The target was an antibiotic biosynthesis monooxygenase from Hyphomicrobiales.

Target sequence: MSLYTILVEFDIKPGHEHEFAQLVTENAQKSVEVEPGCHQFDVWTCSQNPQTFVLYEIYENEAAFRDHMSVEHFKLFDAAIGDMVADKRVRRLLPTADAAA

Starting minibinder sequence: GKYIYEIKFRLKNGFSAALYAFSNALGDYAEIVEASINPKKIIIPKFLVDEKKGISEKEVIRILRKAAKKLKIKNVKITRRRLN

This is the structural model for those sequences.
Amino acid sequence: MSLYTILVEFDIKPGHEHEFAQLVTENAQKSVEVEPGCHQFDVWTCSQNPQTFVLYEIYENEAAFRDHMSVEHFKLFDAAIGDMVADKRVRRLLPTADAAA
Amino acid sequence: GKYIYEIKFRLKNGFSAALYAFSNALGDYAEIVEASINPKKIIIPKFLVDEKKGISEKEVIRILRKAAKKLKIKNVKITRRRLN
């Protein structure tokens, strides 16, 4: 059974960095705390570009990631950040062993 | 074989809801491999589909267009490319 790992990048509009950081941190903490299928949710900013946020998320499986998108705290987060976001990218990551297979 | 299906559309709000809806509609036939929204609100989810699991291109497109209709998304563009 392989975990479902994703990398999420946000480019945040100027002036929204601190509010976004608060909201995304709350969403990350809640996700790990209350979603049984969310194993890890790390949030980072780029040292040379504080408007860029990187999220490293690990779920039990893809169904758990779908469940994450359906829960109340995520929906509230998603609605709150909508106007702050200039660009968003989601990428599925694979362990190098699976990629070579 | 395995294919990457790309769905391209504009949606002012609801990037995550749209991704969820397309993913649920395809169910176990597909896996989310990428998704993006740019400043012009152009949204591009990408799904890996293994058609050997018993689903054809025609059926995948039918499912995706049905989901887009339920979401009231206009001007959906669907393409696929073979993964190797």

All structures and effects on binding were computed, and none was confirmed experimentally.

## Design 1

The starting binder, the first template, received Ser16 to His and Glu34 to Ile. Helical Ser16 had packed against target Phe74 and hydrogen-bonded to target Asp78; Glu34, on the binder's second strand, had contacted target Arg91. The pair amounted to a large downgrade in predicted binding. No reliable complex emerged, possibly because histidine crowded a site suited to serine.

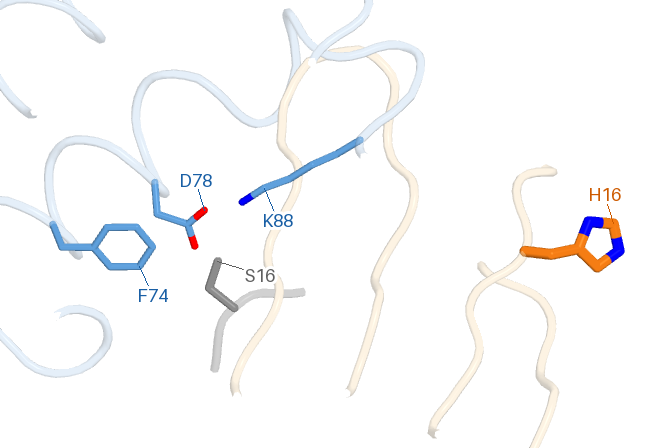
Ser16 to His, overlaid on the template's pose near target Phe74, Asp78 and Lys88, with the old side chain gray, the new orange and the target blue. Only one of the repeated predictions is pictured each time, with dashes for its possible hydrogen bonds; the description keeps to bonds found in a majority of the models.

## Design 2

Strand residues Ile32 and Val33 each became Leu. Ile32 had packed against target Phe65 and made backbone hydrogen bonds to target Tyr4 and Glu62, while Val33 had paired with the backbone of target Arg92. The modelled interaction was severely undermined. The placement became uncertain; losing two β-branched residues, which favor strands, may have been responsible.

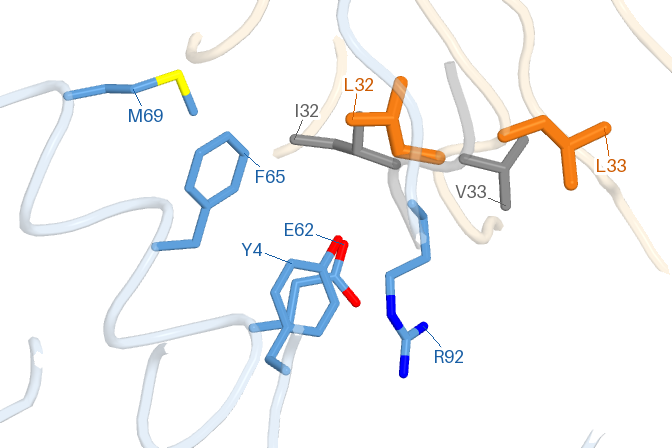
Ile32 to Leu and Val33 to Leu, with target Tyr4, Glu62, Phe65 and Arg92.

## Design 3

Ser16 to His was combined with Asn38 to Ile. Ser16 had engaged target Phe74 and Asp78, whereas Asn38 had only grazed target Ala86 and Asp87. These changes sharply decreased predicted affinity. Again no dependable pose was found, casting suspicion on the shared histidine, although it was never tested alone.

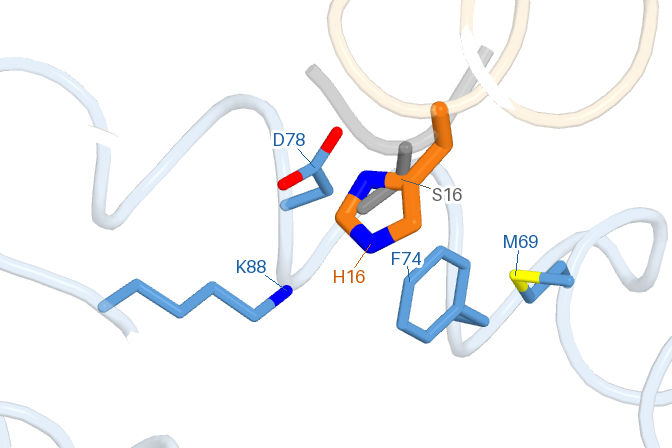
Ser16 to His, with target Met69, Phe74, Asp78 and Lys88.

## Design 4

The substitutions were Asn24 to Phe, in the helix, and Ser36 to Thr, in the strand. Asn24 had brushed target Arg66, and Ser36 had rested against target Arg89. Binding was expected to be far weaker than the template's. The binder could not be placed confidently, which the modest original contacts did not explain.

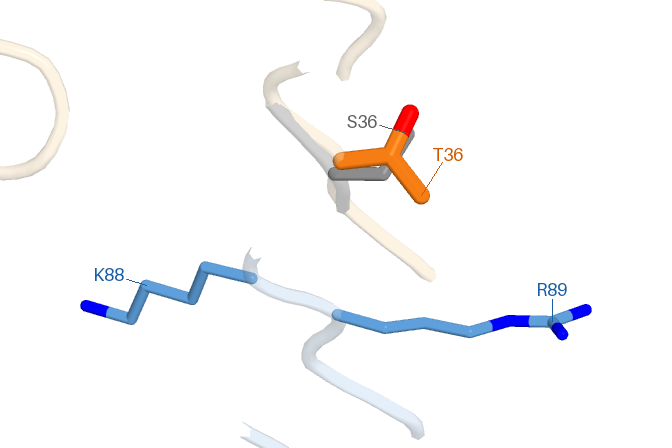
Ser36 to Thr, with target Lys88 and Arg89.

## Design 5

The helix received Tyr20 to Leu and Asn24 to Glu. Tyr20 had packed against target Arg66, Met69 and Ser70, with Asn24 at the fringe of that arginine. The predicted effect on affinity was highly beneficial, and this became the template. Both residues kept their predecessors' contacts. Leucine may have fitted the target helix more easily, and glutamate may have complemented the arginine's charge, but the contributions were not separated.

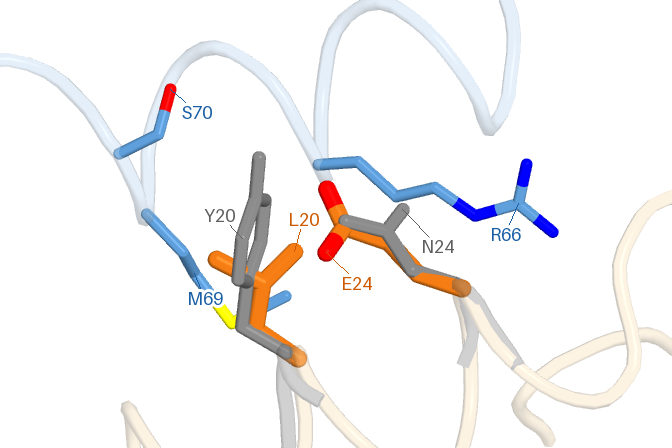
Tyr20 to Leu and Asn24 to Glu, with target Arg66, Met69 and Ser70.

## Design 6

Leu20 to Tyr, a reversion at the contact with target Arg66, Met69 and Ser70, accompanied Lys77 to Leu, which lay away from the interface. The variant was predicted to bind more loosely. Tyr20 touched the same residues and Leu77 made no steady contact. This was consistent with a preference for leucine at position 20, although Leu77 could have affected the fold.

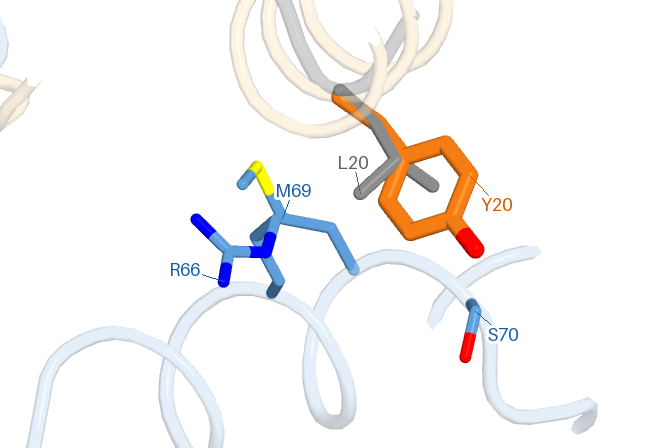
Leu20 to Tyr, with target Arg66, Met69 and Ser70.

## Design 7

Phe15 to Leu was paired with Glu31 to Phe. Helical Phe15 had packed against target Lys88 and Val90; Glu31, on the strand, had formed a salt bridge with target Arg92 while lying near the like-charged target Glu62. Together they were a major downgrade to computed binding. No credible pose remained. Losing the aromatic packing and salt bridge plausibly outweighed any relief of repulsion.

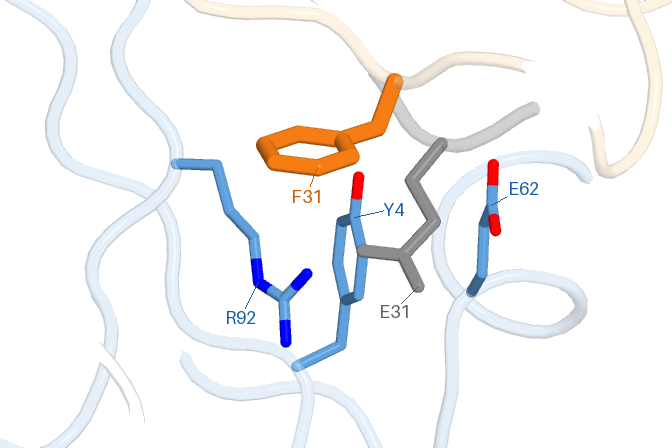
Glu31 to Phe, with target Tyr4, Glu62 and Arg92.

## Design 8

Phe15 and Asn38 each became Tyr. The former had lain against target Lys88 and Val90, the latter loosely beside target Ala86 and Asp87. The predicted interaction was greatly weakened. Tyr15 kept Lys88 but lost Val90, Tyr38 only skimmed Asp87, and binder Ser36 left target Arg89. The hydroxyl at position 15 may have suited its largely nonpolar surroundings poorly.

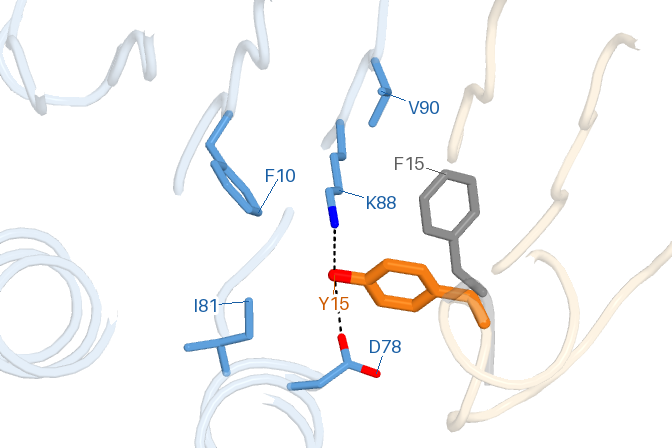
Phe15 to Tyr, with target Phe10, Asp78, Ile81, Lys88 and Val90.

## Design 9

Asp28 to Glu altered a loop residue that had grazed target Arg66, and Ala35 to Phe altered one paired with the backbone of target Val90. The changes greatly decreased modelled affinity. Glu28 made no steady contact. Phe35 kept the pairing and packed against target Lys88 and Val90, but binder Phe15 lost both, and Leu20 lost target Ser70. The new ring probably competed with Phe15 for space.

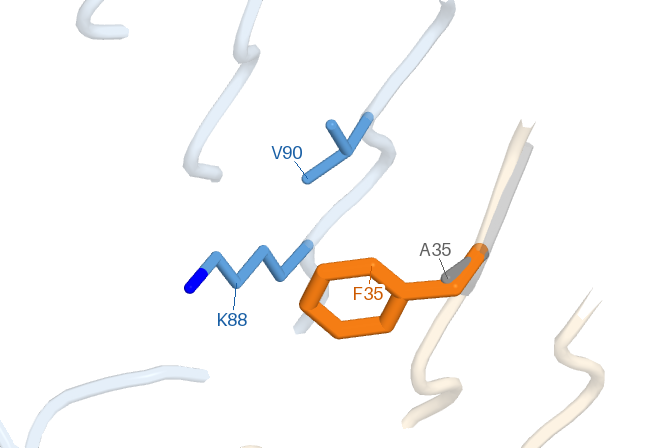
Ala35 to Phe, with target Lys88 and Val90.

## Design 10

The substitutions were Pro39 to Met, in a loop lightly touching target Ala86 and Asp87, and Pro45 to Ile, outside the interface. Binding was expected to be stronger, and both were carried forward. Met39 packed against Ala86 and hydrogen-bonded to its backbone. Binder Ser23 gained a hydrogen bond to target Glu62, while Phe15 lost target Val90. Replacing proline, which lacks an amide hydrogen, likely extended the strand pairing, though Ile45, still without target contacts, may have helped the fold.

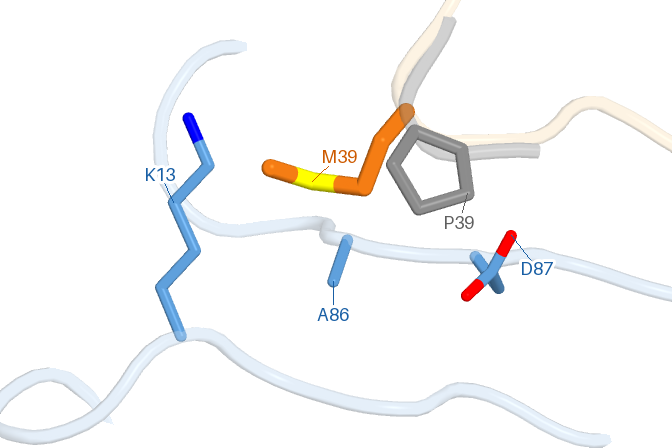
Pro39 to Met, with target Lys13, Ala86 and Asp87.

## Design 11

Leu20 to Met was combined with Ile32 to Arg. Leu20 had covered target Arg66, Met69 and Ser70; Ile32 had packed against target Glu62 and Phe65, its backbone bonded to Tyr4 and Glu62. The computed effect on affinity was strongly detrimental. The pose became unreliable, perhaps because a long, charged side chain was hard to accommodate beside Phe65.

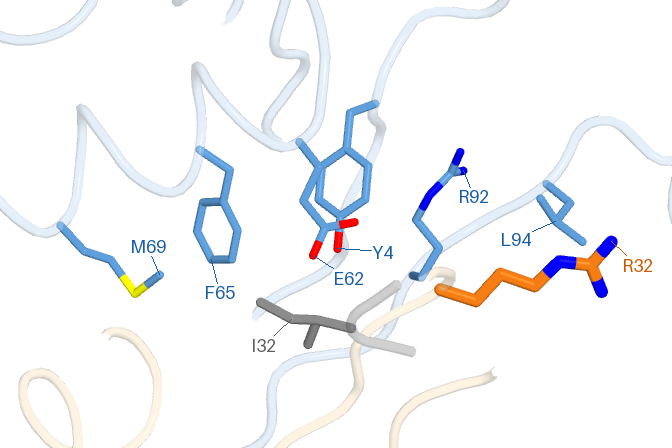
Ile32 to Arg, overlaid on the template's pose near target Tyr4, Glu62, Phe65 and Arg92.

## Design 12

Leu19 to Ala shortened a helix residue touching target Met69, and Ile32 to Leu reshaped the one against target Glu62 and Phe65. The variant was predicted to bind much like the template, which was retained. Ala19 lost its contact, Leu32 kept only its backbone bonds, and Leu20 left target Ser70. New packing of binder Glu31 and Val33 against target Arg92 may have compensated. Leu32 was therefore tolerable here, suggesting that it had not acted alone in design 2.

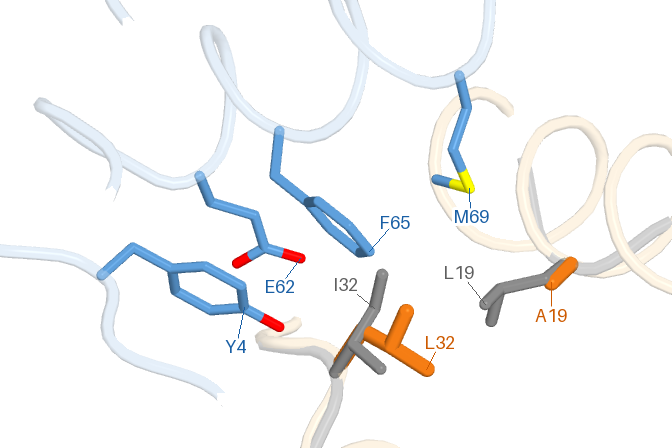
Ile32 to Leu and Leu19 to Ala, with target Tyr4, Glu62, Phe65 and Met69.

## Design 13

The strand's end received Ile37 to Gln and Asn38 to Pro. Ile37 had paired with the backbone of target Lys88, and Asn38 had brushed target Ala86 and Asp87. This was a downgrade to predicted binding. Gln37 stayed paired, and binder Phe15 and Ser16 gained contacts with target Val90 and Lys88, respectively. However, hydrogen bonds from Met39, Ile32 and Ser23 to target Ala86, Tyr4 and Glu62 disappeared. Proline may have distorted the strand.

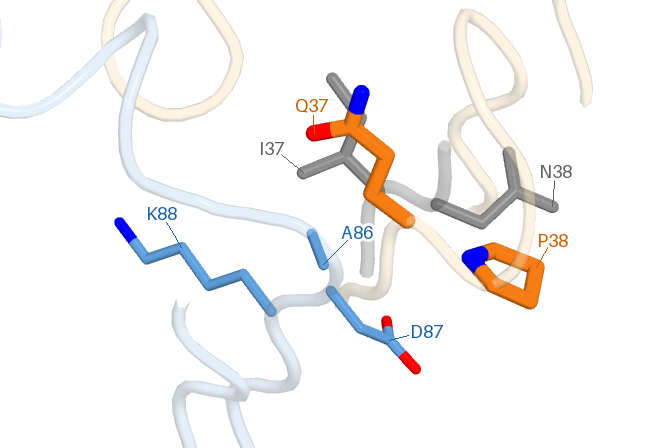
Ile37 to Gln and Asn38 to Pro, with target Ala86, Asp87 and Lys88.

## Design 14

The helix received Leu19 to Phe and Leu20 to Met. Both leucines had touched target Met69, with Leu20 also reaching Arg66 and Ser70. The modelled interaction was undermined. Phe19 added target Phe65, Met20 lost Ser70, and binder Glu34 formed a salt bridge with target Arg89. The Glu31 salt bridge and the hydrogen bonds to target Tyr4 and from binder Ser23 were lost, suggesting that added bulk shifted the binder.

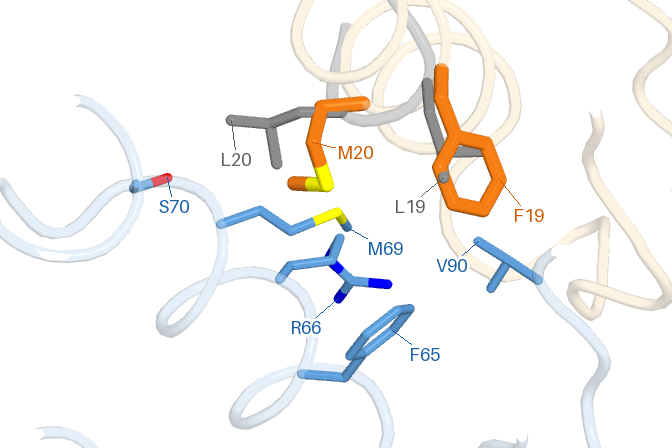
Leu19 to Phe and Leu20 to Met, with target Phe65, Arg66, Met69 and Ser70.

## Design 15

Tyr29 to Asp changed a loop residue without steady target contact, and Ile32 to Val trimmed the side chain against target Glu62 and Phe65. The pair increased predicted affinity and was adopted. Val32 kept only its backbone bonds, and Ser23 lost its bond to Glu62, but binder Leu19 reached Phe65, while Glu31 and Val33 packed against target Arg92. Valine may have let the strand settle closer, although an indirect contribution from Asp29 could not be excluded.

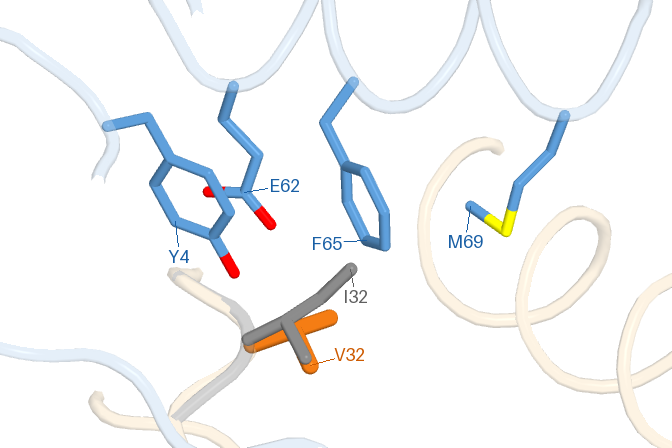
Ile32 to Val, with target Tyr4, Glu62, Phe65 and Met69.

## Design 16

Phe15 to Lys and Glu34 to Asp replaced residues resting on target Lys88 and Arg91, respectively. Binding was expected to be much weaker than the template's. Asp34 switched to a salt bridge with target Arg89 and binder Ile37 packed against Lys88, but Lys15 made no lasting contact. Exchanging an aromatic ring for a positive charge near Lys88 was a likely cause.

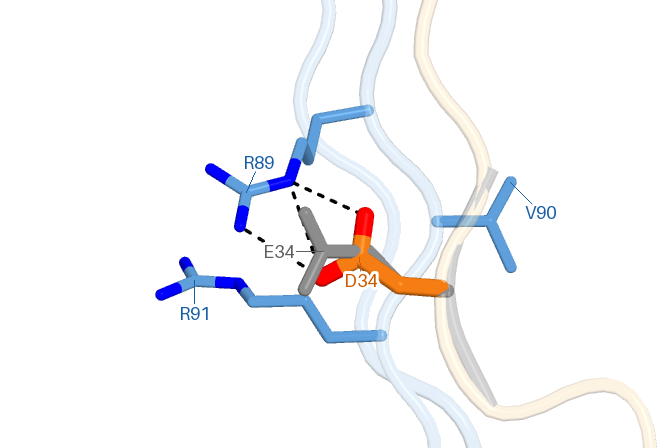
Glu34 to Asp, with target Arg89, Val90 and Arg91.

## Design 17

Glu24 to Gln was paired with Met39 to Trp. Glu24 had grazed target Arg66 and Ser70; Met39 had packed and hydrogen-bonded with target Ala86. Essentially no effect on affinity was predicted, and the template stood. Gln24 remained peripheral, while Trp39 kept the backbone bond without the packing. Neither the charge at position 24 nor the particular side chain at 39 appeared critical.

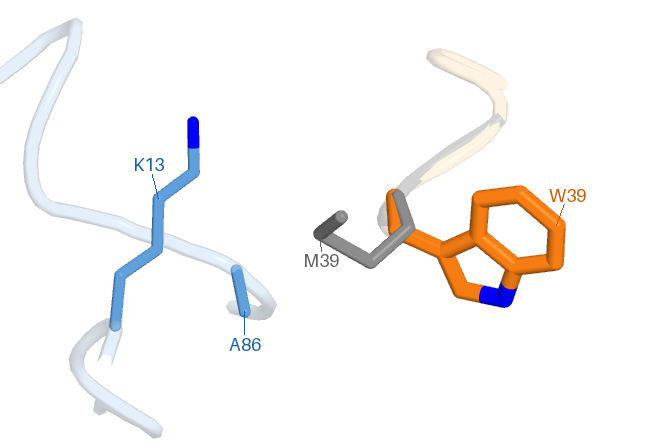
Met39 to Trp, with target Lys13 and Ala86.

## Design 18

The substitutions were Ser16 to Tyr, at the contact with target Phe74 and Asp78, and Ala35 to Asn, opposite target Val90. The variant was predicted to bind far more loosely. Tyr16 touched target Met69, Phe74, Asp78 and Lys88, trading its hydrogen bond from Asp78 to Lys88; Asn35 stayed paired and packed against Val90. Binder Phe15, Leu19 and Leu20 lost target Lys88, Phe65 and Ser70, respectively. Enlarging two small residues probably pushed the helix away.

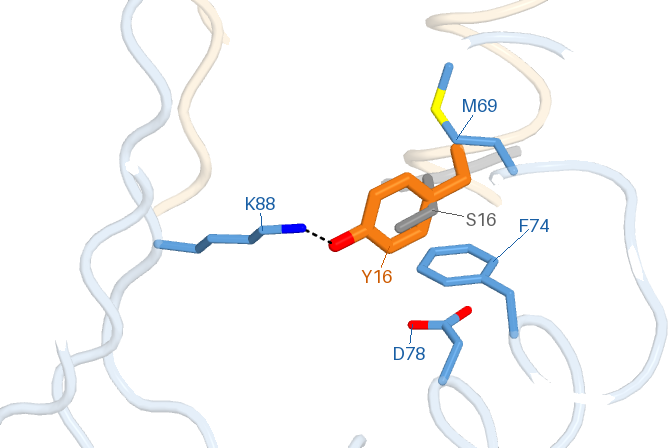
Ser16 to Tyr, with target Met69, Phe74, Asp78 and Lys88.

## Final design and target preferences

Design 15 was the best overall, with a confidently modelled interface and far stronger predicted binding than the starting binder. It carried Tyr20 to Leu, Asn24 to Glu, Tyr29 to Asp, Ile32 to Val, Pro39 to Met and Pro45 to Ile.

Final sequence: GKYIYEIKFRLKNGFSAALLAFSEALGDDAEVVEASINMKKIIIIKFLVDEKKGISEKEVIRILRKAAKKLKIKNVKITRRRLN

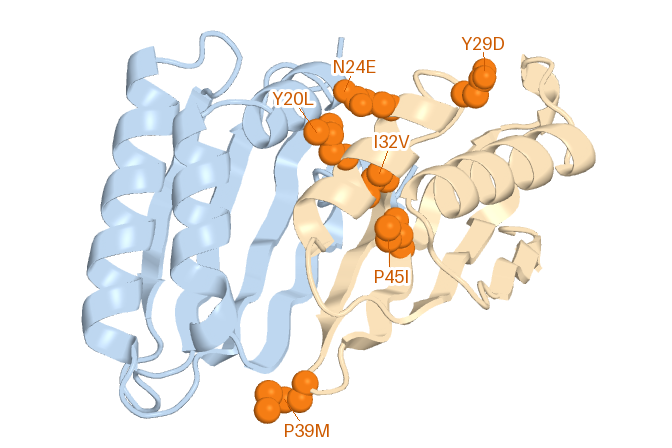
The final complex, with the target pale blue, the binder pale orange and side chains differing from the start as orange spheres.

The predictions favored a regular binder strand whose residues 33, 35, 37 and 39 paired with the backbones of target Arg92, Val90, Lys88 and Ala86. It worked best with compact, nonpolar Val32, small Ala35 and a residue other than proline at 39. On the helix, they favored Phe15 against target Lys88, small Ser16 bonded to target Asp78, and leucines at 19 and 20 around target Met69, although Ala19 was tolerated alongside Leu32. Acidic Asp28 and Glu31 complemented target Arg66 and Arg92.

Since substitutions came in pairs, these preferences remained inferences. The predictions disfavored variants with bulk at 16 or 35, a replacement for Phe15, arginine at 32 or proline at 38, and new contacts did not help when they displaced the existing helix packing or strand pairing.